# Mutating a minibinder against the aspartate carbamoyltransferase regulatory chain

Target sequence: MRELKVSAIREGTVIDHIPAENAFKVVDILDLEGHDNIVSLVTNLPSKKLGKKGIVKVGGKSLTEAEVNKISIVAPNATINIIKDYKVKKKETVKIPEEFNTVVKCSNPKCITNAEKVKTRFTVESKEPLKVRCHYCERTMKSPNIELL

Starting binder sequence: QEEEEEEKKKKRKKIFRAFKSFVRELVKKLAKNPDPTMVIFDLNPGNLYEALKFAIELLKRLLKKPGISSKLRKLLKRFIKKLSELADEVKQ

In silico complex, binder last:
């Protein structure tokens, strides 16, 4: 009998199917410092598809498009569950977009996006393995070595 | 007065960042552990003291599990000590 209790949330977001090694990266993406939100991180769960997975539960928060795009990089098979009235109102699997705007940091320190206040823009060259190309300096970057902003 | 409350908020934010840093490192190590153990962290910044106490108790329970590697055991003991210091600091 499990004694583990994860507090139910009346409304907010549950992010499931996160690779266990990346579970905390999702917490960082949500930038919850300074907010009085319920945040539960469950990790090291057995998963047939992932081996081990994590789940992040955040009360009182909807995800932005930028947050979802960042999550797609670290957890490409994640599902996002929107909770209202203690029920899943909507369930979506993240999708890697054709382009990442303002979410990826270029690894080239000489890129104009690192030298000045130019917003980053990356095209996706491959989804498996995830490979992206900087619009400005054409530096390519591959998972797991894609740094988020 | 208002300056004291602002300093308390700054202190709590600093402690929360330290707490997150420890959880981040622990999550990485647990993900690589060959004997998976499901763990739950409370990361609510609005209830920081209780979140720290919950984490400390979780780590103490993990220490009691058989088959814990020597490396993970050392890490858990170090984290319990540091989290306890943070909890004492928050309570002040």
């Amino acid at each position: 009998m499990r004694e583990l209790k994860v507090s139910a949330i009346r409304e907010g977001t549950v992010i499931d199917h996160i690779p266990a090694e990346n579970a905390f990266k999702v917490v960082d993406i949500l930038d919850l410092e300074g907010h009085d939100n319920i945040v539960s991180l469950v990790t090291n769960l057995p998963s047939k598809k992932l081996g081990k997975k994590g789940i992040v539960k955040v009360g009182g928060k909807s995800l932005t498009e930028a947050e979802v795009n960042k999550i797609s990089i670290v957890a490409p098979n994640a599902t996002i569950n929107i909770i209202k009235d203690y029920k899943v109102k909507k369930k979506e699997t993240v999708k890697i977009p054709e382009e990442f705007n303002t979410v990826v940091k270029c690894s080239n320190p000489k890129c104009i996006t690192n030298a000045e206040k130019v917003k980053t823009r990356f095209t996706v060259e491959s989804k498996e393995p995830l490979k992206v190309r900087c619009h400005y300096c054409e530096r390519t970057m591959k998972s797991p070595n894609i740094e988020l902003l | 007065q208002e300056e004291e409350e602002e300093e308390k908020k700054k202190k709590r934010k600093k402690i929360f960042r330290a707490f997150k840093s420890f959880v981040r490192e622990l999550v990485k190590k647990l993900a690589k552990n060959p004997d998976p153990t499901m763990v739950i962290f409370d990361l609510n910044p609005g209830n920081l003291y209780e979140a720290l106490k919950f984490a400390i108790e979780l780590l103490k329970r993990l220490l009691k599990k058989p088959g814990i590697s020597s490396k993970l055991r050392k890490l858990l003991k170090r984290f319990i000590k540091k989290l306890s210091e943070l909890a004492d600091e928050v309570k002040q």

All structures and effects described here are computed predictions of the binding interface, not measurements.

## Variant 1

Problem: Would mutating binder arginine 24 to glutamine be predicted to mature affinity?

Solution: No, predicted affinity erodes relative to the incumbent, the best design so far. Arg24, on the binder's first helix, lies against target Phe24 and forms a salt bridge with target Asp28. Glutamine still reaches the ring but has no charge to offer the aspartate, which probably explains the loss.

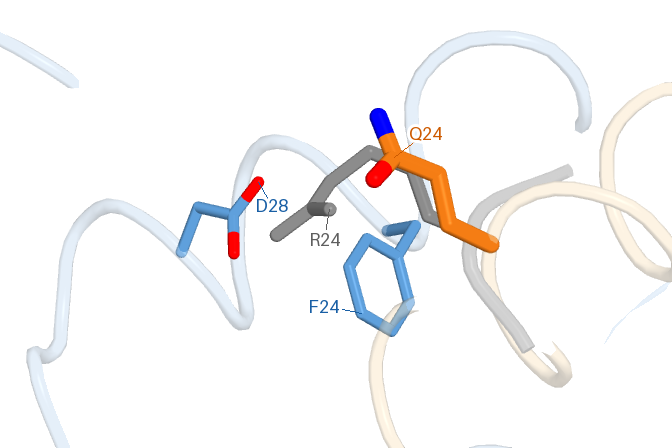
Binder arginine 24 to glutamine beside target Phe24 and Asp28, with the old side chain gray, the new one orange and target residues blue. These views use one predicted model apiece and draw its polar contacts as dashes; the text follows the consensus of the predictions, so the two can differ.

## Variant 2

Problem: True or false: binder leucine 30 to serine strengthens predicted binding.

Solution: False; modelled binding gets weaker. This first-helix position trades a backbone hydrogen bond with target Lys52 for a hydrogen bond with target Asn44, and neighboring binder Ala31 leaves target Ala20. Leucine's bulk may help hold the helix end in place.

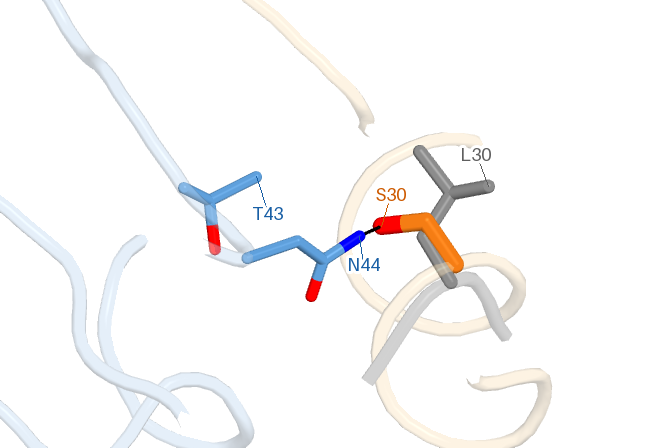
Binder leucine 30 to serine, with target Thr43 and Asn44.

## Variant 3

Problem: Is binder valine 39 to alanine neutral for predicted binding?

Solution: Yes, about neutral, and the incumbent stays. This strand residue hydrogen-bonds to target Thr43 backbone to backbone. Alanine does the same, so the side chain seems to matter little.

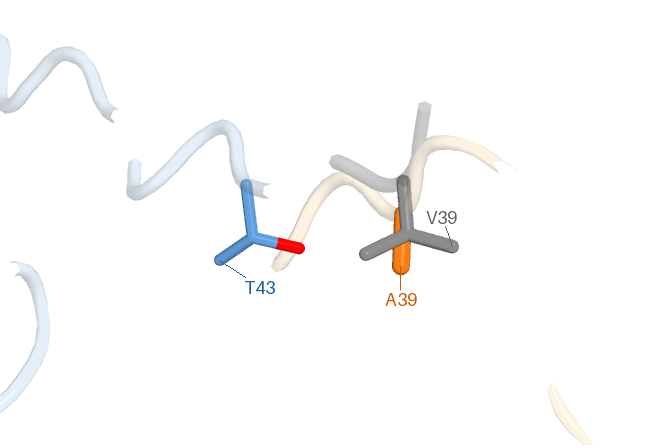
Binder valine 39 to alanine, with target Thr43.

## Variant 4

Problem: Is a variant combining lysine 13 to tyrosine, arginine 24 to lysine and alanine 31 to histidine a stronger predicted binder than the incumbent?

Solution: No, it is predicted to be weaker, although each first-helix mutation looks reasonable. Tyr13 hydrogen-bonds to target Glu33, which lysine only grazed. Lys24 preserves the salt bridge, and His31 stays against target Ala20 and Glu21 while adding a backbone bond to target Lys52. However, binder Val27 shifts from target Phe24 to Thr43, and binder Leu43 loses target Leu41. These rearrangements may outweigh the gains, but no single mutation can be blamed.

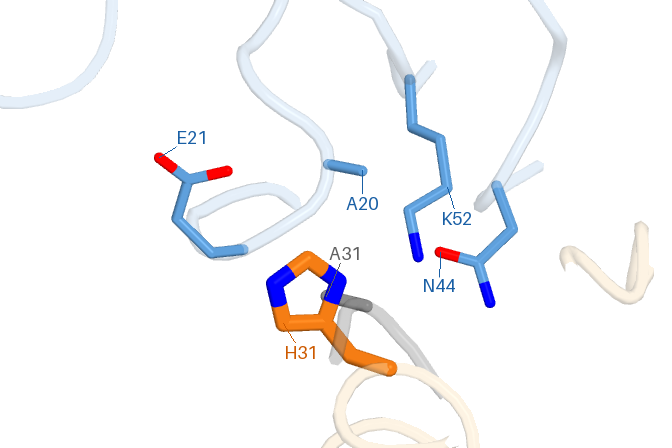
Binder alanine 31 to histidine, with target Ala20, Glu21, Asn44 and Lys52.

## Variant 5

Problem: Would binder leucine 30 to phenylalanine, asparagine 33 to arginine and asparagine 44 to leucine together be expected to mature affinity?

Solution: No, they erode predicted affinity. Positions 30 and 33 both give up backbone hydrogen bonds to target Lys52, with Phe30 bonding to target Asn44 instead. In the loop after the binder's strand, Leu44 exchanges contact with target Asn37 for packing and a backbone bond with target Val39. Binder Val27 also leaves target Phe24. The individual contributions cannot be separated.

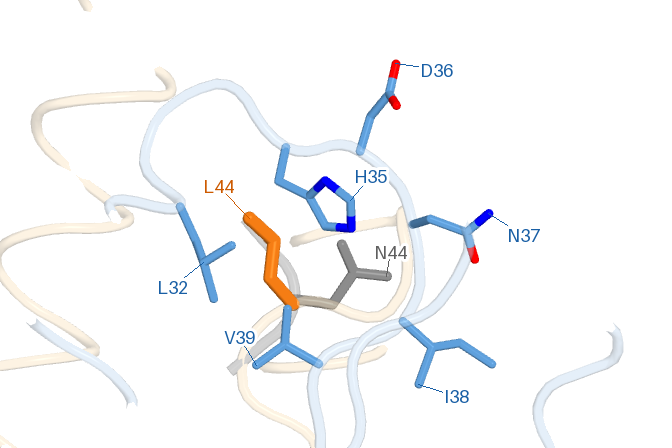
Binder asparagine 44 to leucine, with target Leu32 and the stretch from His35 to Val39.

## Variant 6

Problem: True or false: combining binder arginine 17 to proline, valine 39 to alanine and leucine 43 to glutamine strengthens predicted binding.

Solution: False; the prediction is far worse, and the binder cannot be placed reliably, so its new contacts are unknown. Ala39 was harmless alone, casting suspicion on the others. Proline cannot keep Arg17's salt bridge with target Glu33 and may disrupt the helix. Glutamine puts a polar group where Leu43 nestles among target Val27, Val39 and Leu41.

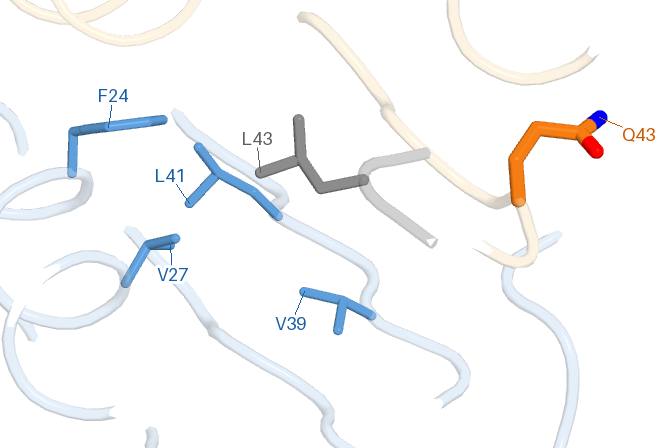
Binder leucine 43 to glutamine, overlaid on the earlier design's pose, with target Phe24, Val27, Val39 and Leu41.

## Variant 7

Problem: Is binder methionine 38 to proline a neutral change for predicted binding?

Solution: No, it is predicted to be beneficial and becomes the incumbent. In the loop before the binder's strand, methionine touches target Leu4, Val42 and Leu45; proline keeps only Leu45. Binder Val27 gains target Thr43, binder Leu43 moves from target Val27 and Leu41 to Phe24, and binder Phe41 loses its packing against target Leu41. These exchanges do not clearly explain the gain. Proline's rigidity may prepare the strand for pairing.

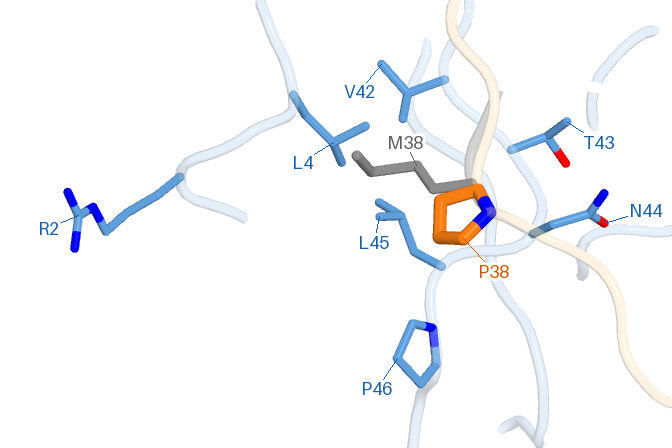
Binder methionine 38 to proline, with target Arg2, Leu4 and the stretch from Val42 to Pro46.

## Variant 8

Problem: Is the leucine 43 to phenylalanine variant a stronger predicted binder than the incumbent?

Solution: No, it is modelled as weaker. Phenylalanine retains this strand position's backbone bond and packing with target Val39 but loses target Phe24. A rigid ring apparently fits less well than branched leucine, even though binder Phe16 gains contact with target Leu32 and Glu33.

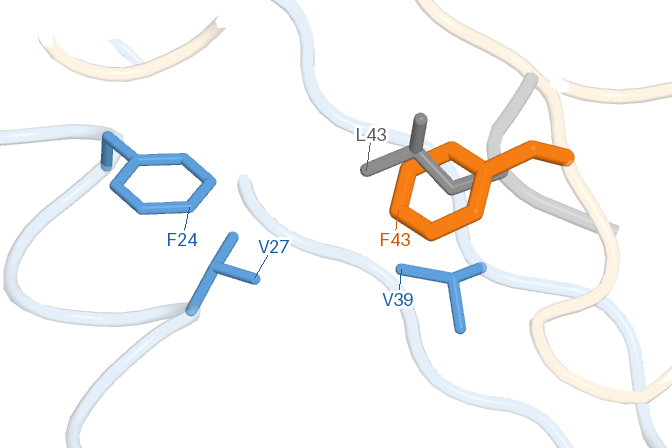
Binder leucine 43 to phenylalanine, with target Phe24, Val27 and Val39.

## Variant 9

Problem: Would binder leucine 43 to tyrosine count as affinity-maturing in the model?

Solution: No, predicted affinity erodes sharply. Again the ring keeps target Val39 and loses target Phe24, and binder Ala31 also drops a backbone bond to target Lys52. The extra hydroxyl may make an awkward fit worse in these hydrophobic surroundings.

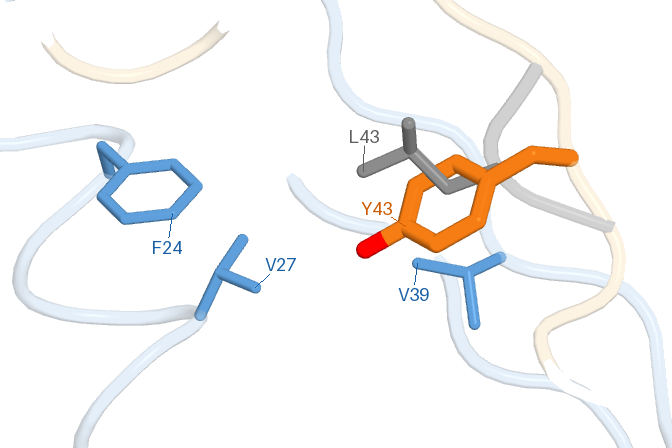
Binder leucine 43 to tyrosine, with target Phe24, Val27 and Val39.

## Variant 10

Problem: True or false: binder valine 27 to methionine strengthens modelled binding.

Solution: False; predicted binding gets much weaker. From the first helix, valine sits against target Phe24 and Thr43. The longer methionine keeps Thr43 but reaches target Leu41 instead of Phe24, and binder Leu43 loses Phe24 too. The space seems to suit a compact side chain.

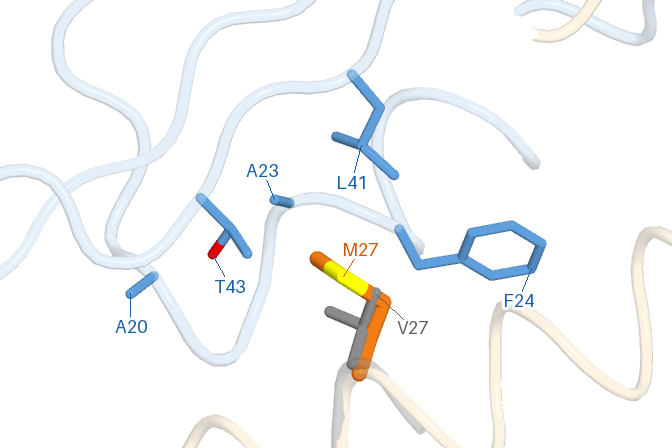
Binder valine 27 to methionine, with target Ala20, Ala23, Phe24, Leu41 and Thr43.

## Variant 11

Problem: Is binder isoleucine 40 to alanine neutral as far as predicted binding goes?

Solution: No, it is beneficial in the model and joins Pro38 in the incumbent. Alanine gives up target Val6 but still touches target Leu4 and Val42, while binder Leu43 regains target Val27. Less bulk may let the paired strands settle together more comfortably.

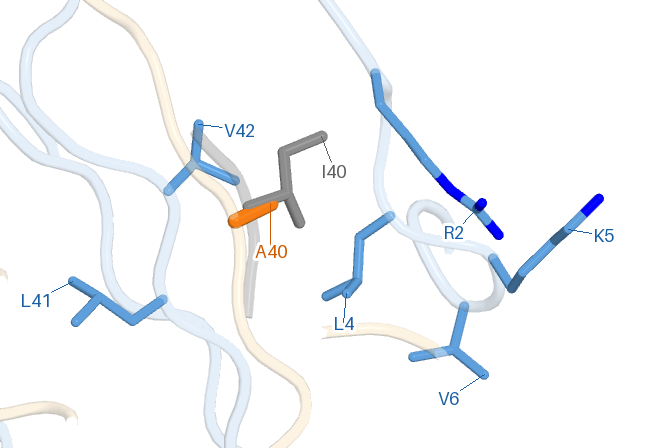
Binder isoleucine 40 to alanine, with target Arg2, Leu4, Lys5, Val6, Leu41 and Val42.

## Variant 12

Problem: Is the phenylalanine 41 to threonine variant expected to bind more strongly than the incumbent?

Solution: No, it is predicted to be far weaker. The strand's backbone bond to target Leu41 survives, so the direct contact does not explain this. Farther away, binder Leu30 and Ala31 lose their bonds to target Lys52, and Ala31 leaves target Ala20. The ring may brace the binder's helix against its own strand.

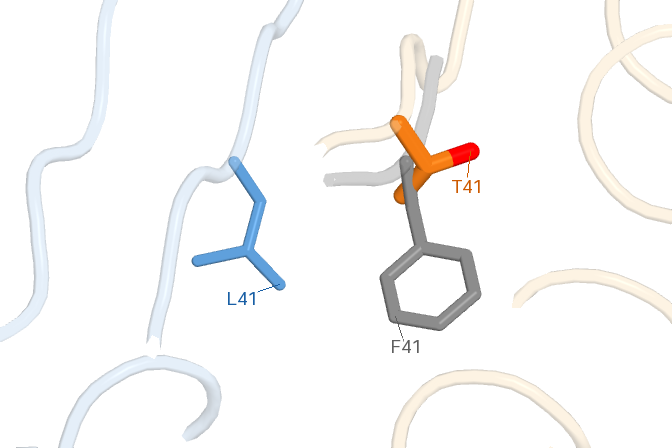
Binder phenylalanine 41 to threonine, with target Leu41.

## Variant 13

Problem: Would binder arginine 24 to tyrosine be predicted to mature affinity?

Solution: No, computed affinity erodes. Like glutamine, tyrosine maintains contact with target Phe24 but forfeits the salt bridge to target Asp28. An aromatic ring seems a poor substitute for positive charge here.

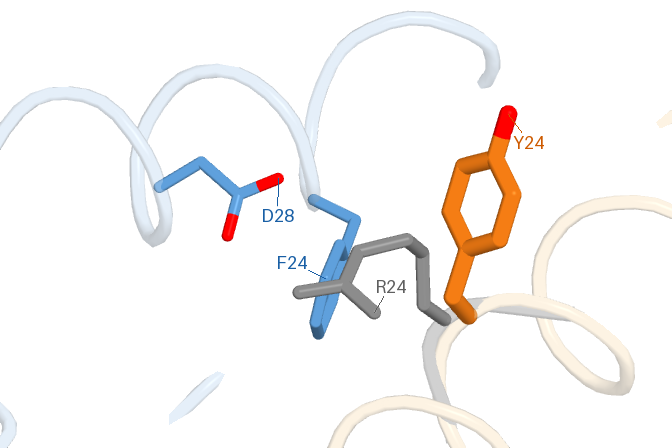
Binder arginine 24 to tyrosine, with target Phe24 and Asp28.

## Variant 14

Problem: True or false: binder leucine 58 to glutamate strengthens predicted binding.

Solution: True, modelled binding improves, and Glu58 is carried into the incumbent. Leucine, on the second helix, has no consistent contact with the target. Glutamate forms a salt bridge with target Arg2, and this new charge pairing likely accounts for the gain.

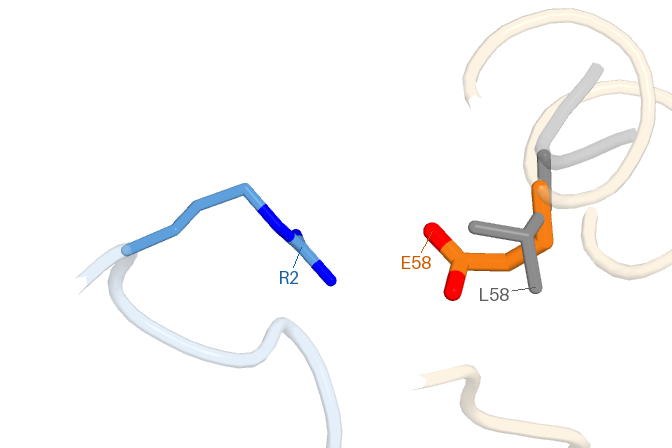
Binder leucine 58 to glutamate, with target Arg2.

## Variant 15

Problem: Is binder valine 23 to asparagine a neutral change for computed binding?

Solution: No, it is predicted to be highly detrimental. Asparagine still touches target Phe24 from the first helix, but binder Val27 loses target Thr43 and binder Asn44 loses target Ile38. Burying a polar amide against the hydrophobic ring is probably costly.

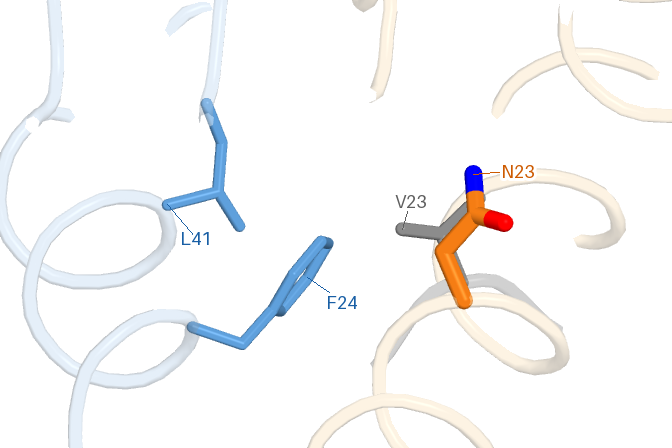
Binder valine 23 to asparagine, with target Phe24 and Leu41.

## Variant 16

Problem: Is a variant with lysine 28 to proline, proline 36 to isoleucine and aspartate 42 to threonine a stronger predicted binder than the incumbent?

Solution: Yes, it is modelled as stronger and becomes the incumbent. First-helix position 28, previously without a steady partner, now grazes target Glu21. Loop position 36 moves from target Lys52 to Asn44. Strand position 42 still only brushes target Val39 and Ser40, and now Ile38. Binder Leu30, Ala31 and Asn33 release target Lys52, while binder Pro34 takes it up and Asn33 bonds to target Asn44. This reorganized loop may fit better, but no one mutation can take the credit.

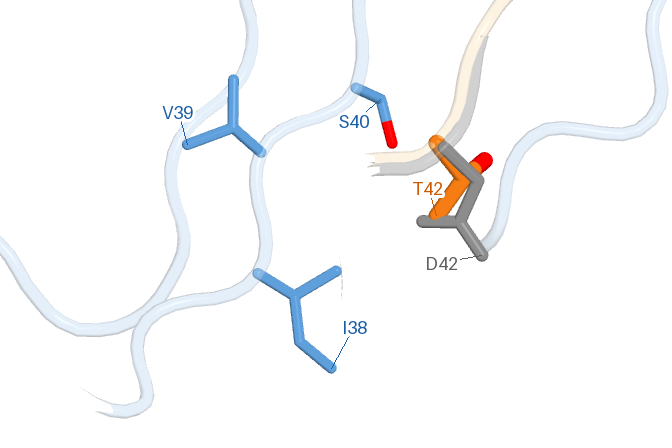
Binder aspartate 42 to threonine, with target Ile38, Val39 and Ser40.

## The resulting design

Best binder sequence: QEEEEEEKKKKRKKIFRAFKSFVRELVPKLAKNPDITPVAFTLNPGNLYEALKFAIEELKRLLKKPGISSKLRKLLKRFIKKLSELADEVKQ

This design carries Pro28, Ile36, Pro38, Ala40, Thr42 and Glu58. It is predicted to bind far better than the starting design, with a confidently modelled interface.

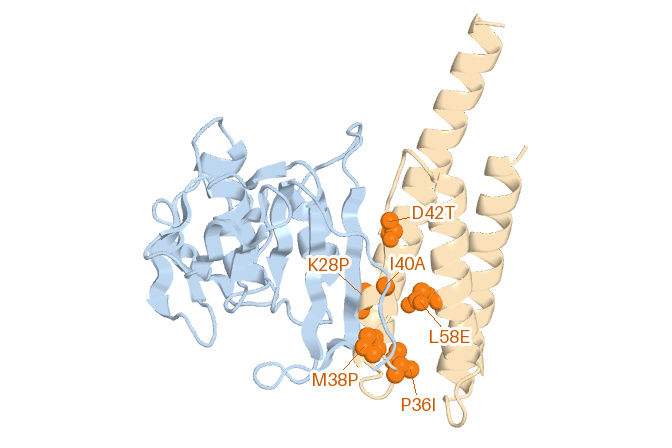
The final complex, with the target pale blue, the binder pale orange and mutated side chains as orange spheres.

## What this target wants

The predictions favor a binder strand whose positions 39, 41 and 43 pair through the backbone with target Thr43, Leu41 and Val39. Along it, they favor proline just before the strand at 38, a small side chain at 40 and phenylalanine at 41, while 39 tolerates alanine.

Around target Phe24, they favor aliphatic binder side chains: valine at 23 and 27, and leucine at 43. Nearby, leucine is preferred to serine at 30. Complementary charges flank this core, with binder Arg24 meeting target Asp28 and binder Glu58 meeting target Arg2. Binder Arg17 and Lys20 also pair with target Glu33, though neither is tested alone.

The changes to avoid, by these predictions, are a polar residue at binder position 23, a longer one at 27, an aromatic at 43, and loss of the ring at 41 or the charge at 24.